# Designing a minibinder for the Thoeris protein ThsB

The target is a ThsB TIR-like domain-containing protein from Pseudomonadota, and the sequence shown may be one domain of it. Thoeris systems defend bacteria against phages.

Target sequence: MADNKVIFVAFAIEDENIRNMIKGQSLRTDSPFEYIDMSVKEAYEEEWKKKVRTRILRSDGVLVIVSKNSLNSSGQQWEIQCAKEEKKKIRGIWAYKEDRTDLAGVDTMVWTWDNIAAWINSL

Starting binder, 85 residues: QTRAEKAKEAFKEAMEGRKEKILEAASEDPEKLQEALNEAISQYEWFRDNGKKFIDSLSDYEELLESFREMVETAKKLLEEKRRQ

Here is the predicted structure of the unmutated complex.
């Protein structure tokens, strides 16, 4: 009935403050989704990938924080590729007003509550 | 802890993290500090335009908004100082 969607947020570490803004948005009382903190701190790369894939599999969709930082983030790019391989719905939001980076394979929209809520409701 | 309190804390954490990045960029070249300033302005403008509906208390929202604004002003001053050097 009141089923909240579980969203994995893929971001470059340089944009983690924007991820925290998304977390704040998700905690609004009428939010249609639950943000689960899926930050993975793991020194061994293969263990990191395994944990991230498990979390993506449990999600209903993947929200990508897009900026020019994404172009040099192998971690975020791996998360996006993993989501594609697992056939998850993917949608990007631009992190910064003056940054409209085009990230290959990620349909990206302006960061507003209405746009995020509409996408969540389509899942 | 209520969802409203958790939301406020998340925005506060985002602001503090941005302030830390500005201070880190201030020890680097002016180009890095300019990038940090641009990101801070964008984050401030988003919160100014969108943040009120996520914070139950008007005084809490206004306090956070002022903190974001001060963060931007600090970054501007640091960049001006760097450019004079």

The site on the target centres on a largely helical stretch from Asn17 to Leu27, along with nearby residues including Arg28, Tyr96, Lys97, Trp111 and Trp113. The binder meets it mainly through the first two of its three helices.

Every structure and binding outcome described here is computed rather than measured. Each candidate is made from the running best, initially the starting binder, and compared with it. Substitutions are always in the binder.

## Serine in place of Phe11, isoleucine in place of Glu13, aspartate in place of Glu35, leucine in place of Lys53

What do these four substitutions across the first two helices do?

Prediction: Together they are predicted to impair binding severely. Originally, Phe11 rests on target Met21 and Gly24, and Glu13 on target Asn20. Glu35 only grazes target Lys68, as Lys53 does target Arg28 and Trp113. The candidate has no reliable bound model. Losing the aromatic ring is a plausible cause, but no substitution can be singled out.

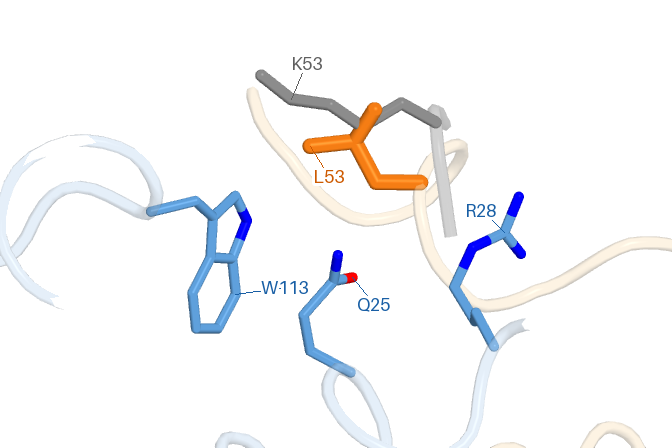
Leucine (orange) in place of Lys53 (gray), with target Gln25, Arg28 and Trp113 (blue). Each close-up shows one of several predicted models, with close polar atoms joined by dashes; the text goes by what most predictions agree on, which may be fewer bonds.

## Phenylalanine in place of Ala7, tyrosine in place of Phe11, phenylalanine in place of Gln43, valine in place of Leu65

How does a candidate altered in all three helices fare?

Prediction: Predicted binding is far weaker. In the running best, Ala7 touches target Leu27, Phe11 and Gln43 share target Met21, and Leu65 makes no consistent target contact. The larger side chains may crowd the interface, although the candidate's placement is too uncertain to show this.

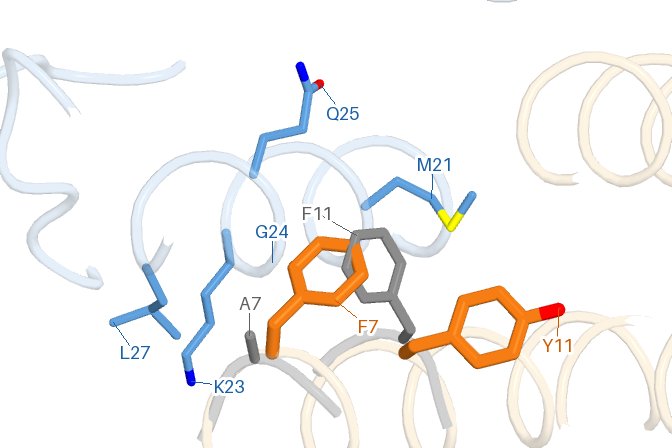
Phenylalanine in place of Ala7 and tyrosine in place of Phe11, overlaid on the earlier pose, with target Met21, Gly24 and Leu27.

## Lysine in place of Glu9

What follows from reversing this charge in the first helix?

Prediction: The predicted effect is negative. Neither side chain keeps steady contact with the target. Elsewhere, binder Glu13 loses its contact with target Asn20, while binder Glu39 is no longer near the like-charged target Asp15. These shifts do not clearly explain the result.

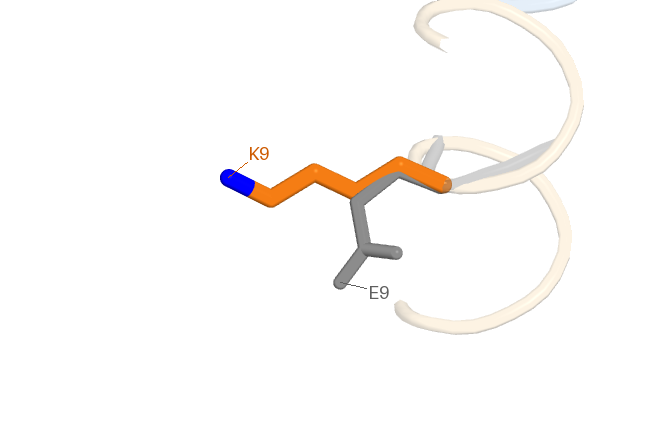
Lysine in place of Glu9, with no target residue near enough to draw.

## Lysine in place of Arg18

How do two positively charged side chains compare at this first-helix position?

Prediction: Lysine is predicted to impair binding. Arginine hydrogen-bonds to target Tyr96, whereas the shorter lysine only brushes target Tyr96 and Asn17. Binder Gln43 gains a hydrogen bond to target Asn17, but binder Phe68 loses contact with target Met21. Hydrogen bonding from position 18 may matter more than charge alone.

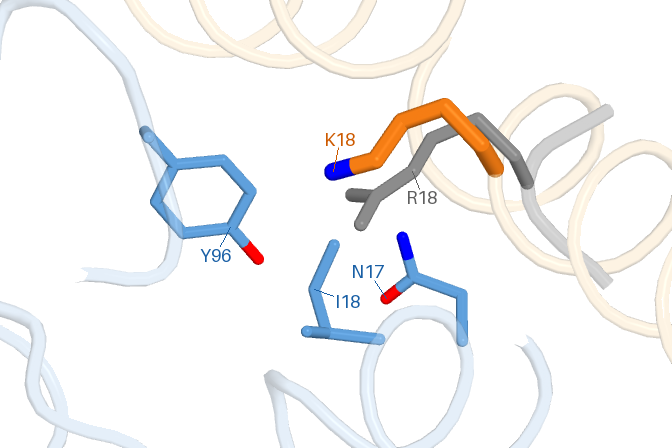
Lysine in place of Arg18, with target Asn17, Ile18 and Tyr96.

## Tyrosine in place of Arg3

What does an aromatic ring do near the start of the first helix?

Prediction: Predicted binding is much weaker. Arg3 lies against target Leu27 and hydrogen-bonds to the target backbone at Ser26, Leu27 and Arg28. The tyrosine candidate cannot be placed reliably, perhaps because one hydroxyl cannot replace arginine's several hydrogen-bond donors.

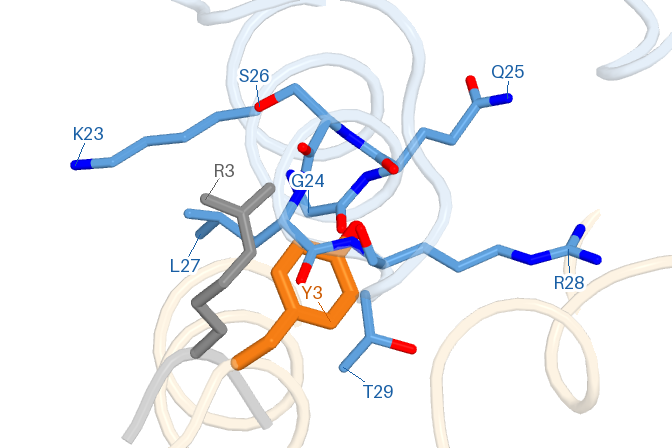
Tyrosine in place of Arg3, overlaid on the earlier pose, with target Ser26, Leu27 and Arg28.

## Tryptophan in place of Phe54

What happens when this second-helix ring is enlarged?

Prediction: The predicted effect is strongly negative. Phe54 nestles against target Gln25, Arg28 and Trp113. No dependable complex emerges with tryptophan, whose double ring may be too bulky for that space.

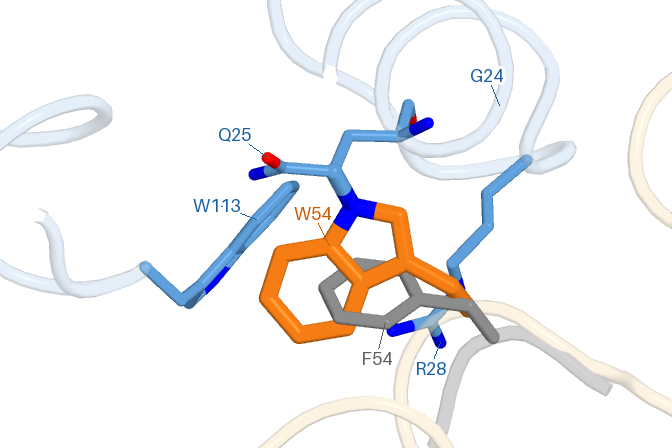
Tryptophan in place of Phe54, with target Gln25, Arg28 and Trp113.

## Histidine in place of Ala14

How does a polar ring compare with a methyl group here in the first helix?

Prediction: Predicted binding is weaker with histidine. Ala14 fits against target Asn17, Asn20 and Met21. Histidine's contacts remain uncertain, but there may be too little room for a ring.

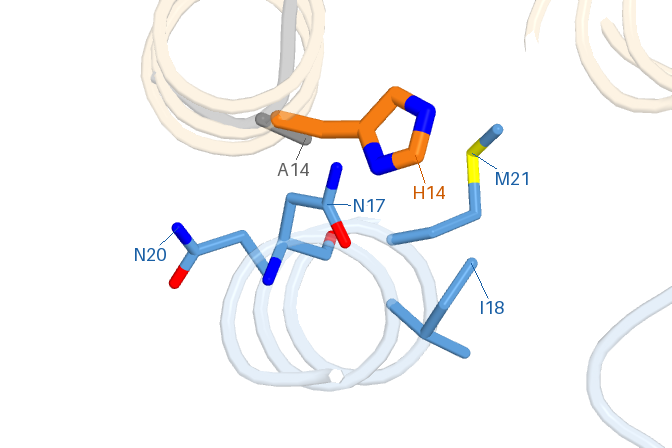
Histidine in place of Ala14, with target Asn17, Asn20 and Met21.

## Tyrosine in place of Phe11

What does this first-helix substitution do on its own?

Prediction: It is predicted to impair binding greatly. Phe11 covers target Met21 and Gly24, and adding just a hydroxyl leaves no trustworthy bound model. That group may clash or become buried without a partner. This substitution could suffice to explain the earlier combination containing it, though its companions are not thereby shown to be harmless.

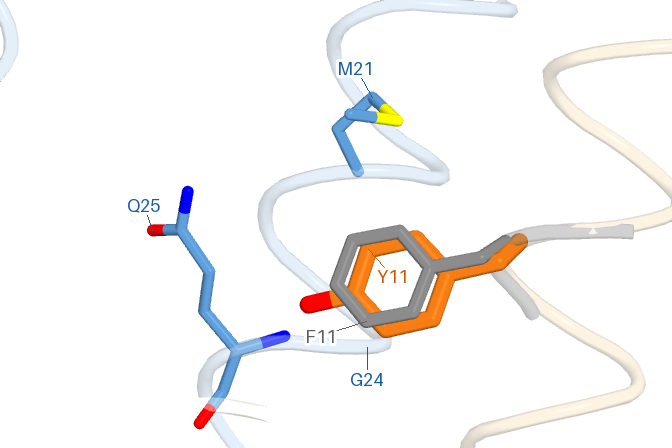
Tyrosine in place of Phe11, with target Met21, Gly24 and Gln25.

## Glutamine in place of Phe54

What happens when this second-helix ring becomes a flexible amide?

Prediction: Predicted binding is essentially unchanged, and the running best keeps phenylalanine. Glutamine still lies against target Gln25 and Trp113, though no longer against Arg28. An aromatic ring therefore seems dispensable here.

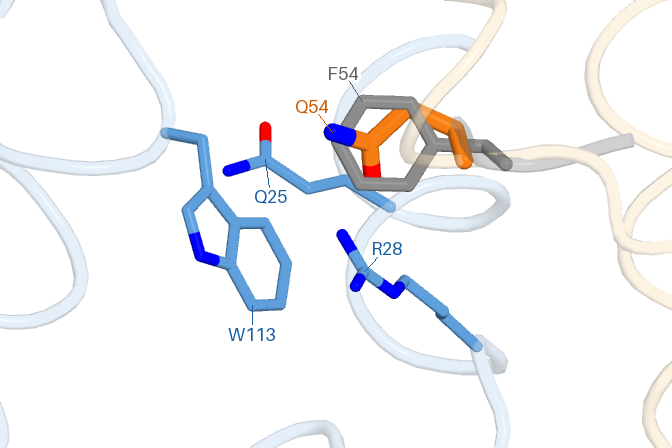
Glutamine in place of Phe54, with target Gln25, Arg28 and Trp113.

## Valine in place of Ala14

How does a branched, nonpolar side chain fare at this first-helix position?

Prediction: Predicted binding is far weaker. Alanine's fit against target Asn17, Asn20 and Met21 gives way to an uncertain placement. Valine branches next to the backbone and favors helices less, which may explain why it costs more than the larger histidine.

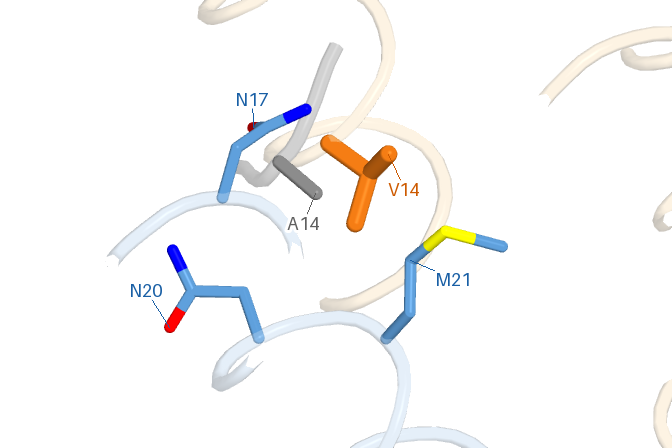
Valine in place of Ala14, with target Asn17, Asn20 and Met21.

## Tyrosine in place of Lys53

What comes of exchanging a charge for a ring in the second helix?

Prediction: The substitution has a large negative predicted effect. Lys53 only skims target Arg28 and Trp113, yet the tyrosine candidate has no convincing bound arrangement. Such light contacts do not explain so large a loss.

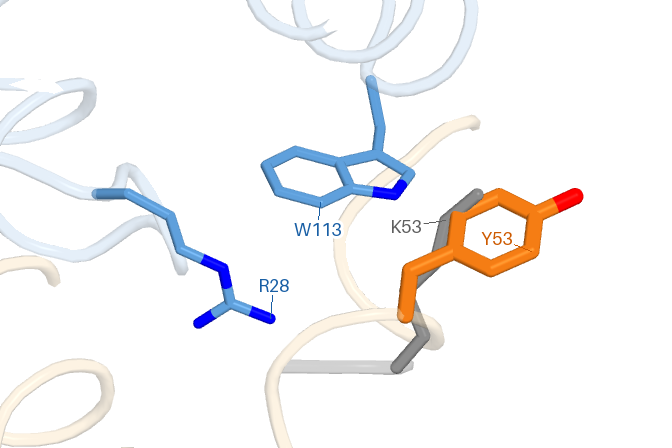
Tyrosine in place of Lys53, with target Arg28 and Trp113.

## Glutamine in place of Arg3, glutamate in place of Ala10, leucine in place of Phe11, tyrosine in place of Phe68

How do these substitutions in the first and third helices act together?

Prediction: They are predicted to impair binding sharply. In the running best, Arg3 holds the target backbone, Ala10 touches target Lys23, and both phenylalanines meet target Met21. The new contacts cannot be modelled confidently. Hydrogen bonding and nonpolar packing may both suffer, but the individual effects are unresolved.

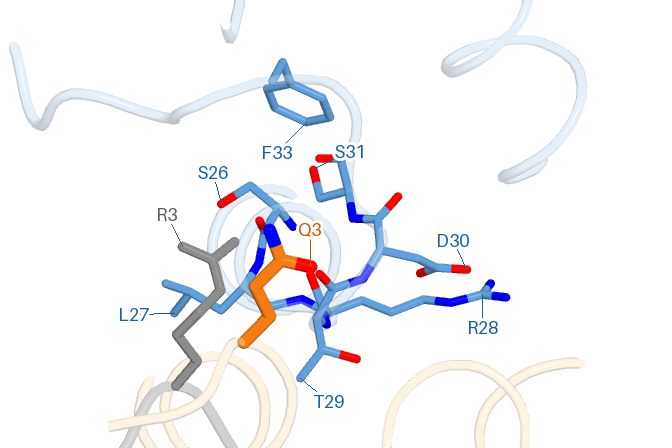
Glutamine in place of Arg3, overlaid on the earlier pose, with target Ser26, Leu27 and Arg28.

## Histidine in place of Arg3, glycine in place of Ala10, isoleucine in place of Ala14, aspartate in place of Phe68

What is the effect of this combination in the same two helices?

Prediction: Predicted binding is much weaker, with no reliable placement. Histidine may fall short of the target backbone, glycine may loosen the helix, isoleucine may crowd target Asn17, and aspartate may put a charge beside the nonpolar target Met21. The candidate cannot distinguish among these possibilities.

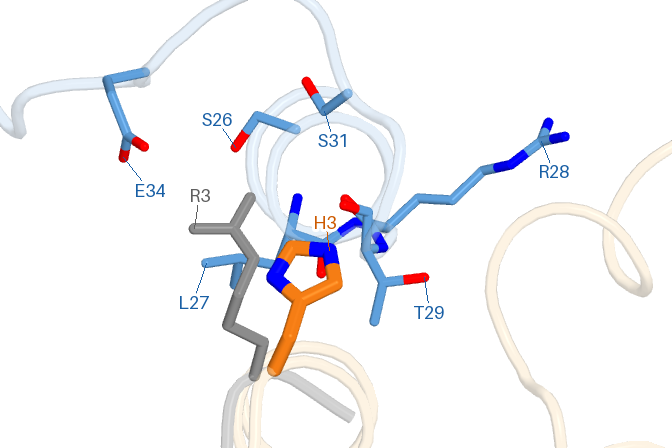
Histidine in place of Arg3, overlaid on the earlier pose, with target Ser26, Leu27 and Arg28.

## Methionine in place of Gln43

What does a nonpolar side chain of similar length do here in the second helix?

Prediction: It is predicted to improve binding, and this candidate becomes the running best. Methionine keeps glutamine's contacts with target Ile18 and Met21 and adds Asn17. A flexible, nonpolar chain probably suits the first two better than an amide does. Binder Arg18 also gains hydrogen bonds to target Asn17, and binder Glu39 is no longer close to the like-charged target Asp15, although binder Phe47 loses contact with target Met21.

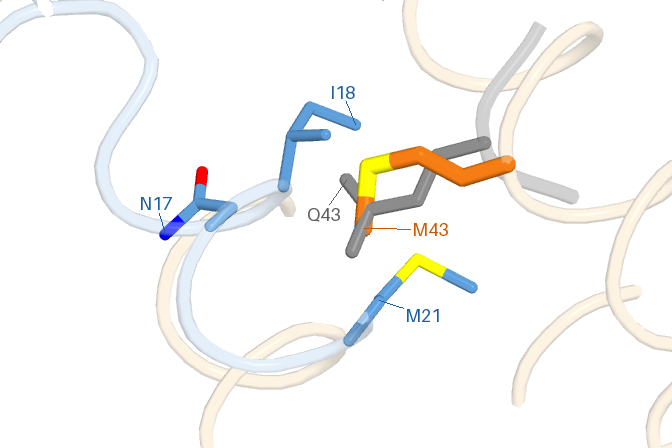
Methionine in place of Gln43, with target Asn17, Ile18 and Met21.

## Tyrosine in place of Ala10

How does a large ring fare at this first-helix position?

Prediction: The predicted effect is positive, so Tyr10 joins Met43 in the running best. Alanine touches only target Lys23, while tyrosine also reaches Gly24 and Leu27. Covering more of the target helix plausibly outweighs the contact lost between binder Ala14 and target Asn20.

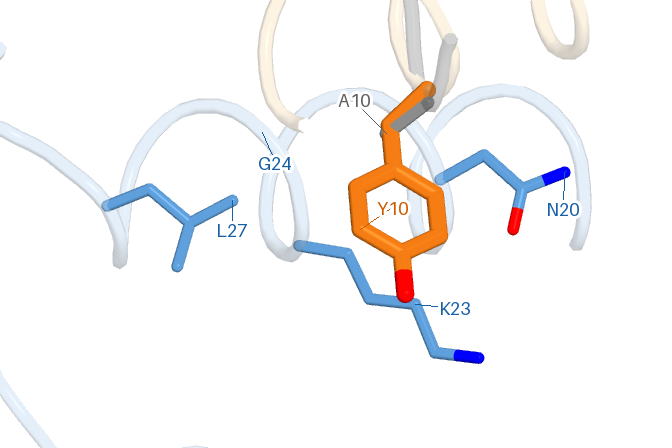
Tyrosine in place of Ala10, with target Lys23, Gly24 and Leu27.

## Leucine in place of Ala7, glycine in place of Ala14, glutamine in place of Arg18, glutamate in place of Asn50

What results from these four substitutions in the first two helices?

Prediction: Predicted binding is stronger, and all four enter the running best. Leu7 keeps the contacts alanine now makes with target Gly24 and Leu27 and extends to Arg28. Gly14 only brushes target Asn17 and Met21, where alanine sits snugly. Gln18 retains hydrogen bonding to target Asn17 but lacks arginine's bond to Tyr96.

Unlike Asn50, which has no steady target partner, Glu50 rests on target Thr112 and hydrogen-bonds to the backbone of Trp113. Binder Phe11 also reaches target Gln25, binder Phe68 touches target Met21, and binder Lys53 gains a backbone hydrogen bond to target Arg28. The added contacts may explain the gain, but no single substitution can be credited.

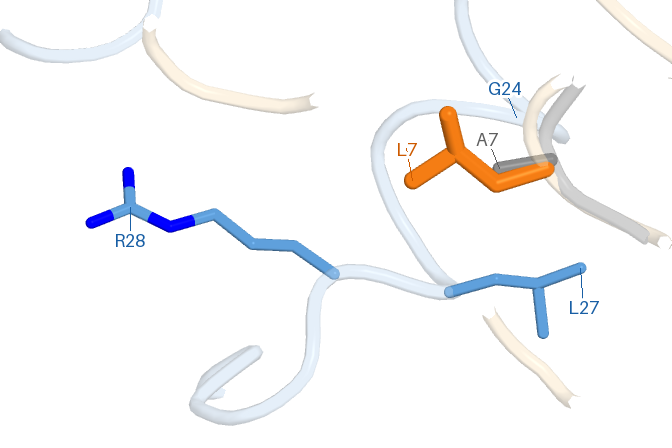
Leucine in place of Ala7, with target Gly24, Leu27 and Arg28.

## What this target wants from a binder

The overall best design carries Leu7, Tyr10, Gly14, Gln18, Met43 and Glu50. Its predicted binding is far stronger than the starting binder's, and its interface is modelled with confidence.

Final sequence: QTRAEKLKEYFKEGMEGQKEKILEAASEDPEKLQEALNEAISMYEWFRDEGKKFIDSLSDYEELLESFREMVETAKKLLEEKRRQ

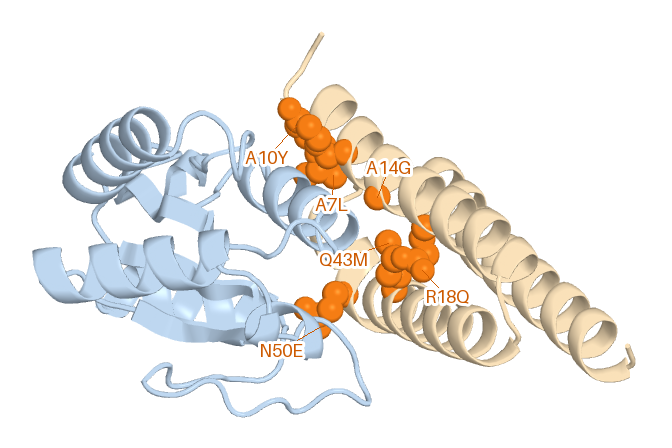
The whole final complex, with the target pale blue, the binder pale orange and side chains that differ from the start as orange spheres.

The predictions favor a nonpolar cluster around target Met21, supplied by binder Phe11, Met43, Trp46 and Phe68. They also favor covering target Gly24 and Leu27 with binder Tyr10, accompanied in the best design by Leu7. Binder position 54 accepts either phenylalanine or glutamine against target Gln25 and Trp113.

Around this core, the models favor polar anchors: binder Arg3 on the target backbone near Leu27, a hydrogen-bonding side chain at position 18 and, within the combination tested, Glu50 on the backbone of target Trp113. In the final model, binder Glu35, Glu45 and Lys53 also form salt bridges with target Lys68, Lys97 and Asp114, respectively.

The predictions favor keeping binder position 14 very small, avoiding valine and histidine there. They also argue against tyrosine at positions 3, 11 and 53, tryptophan at 54, and lysine at 9 and 18.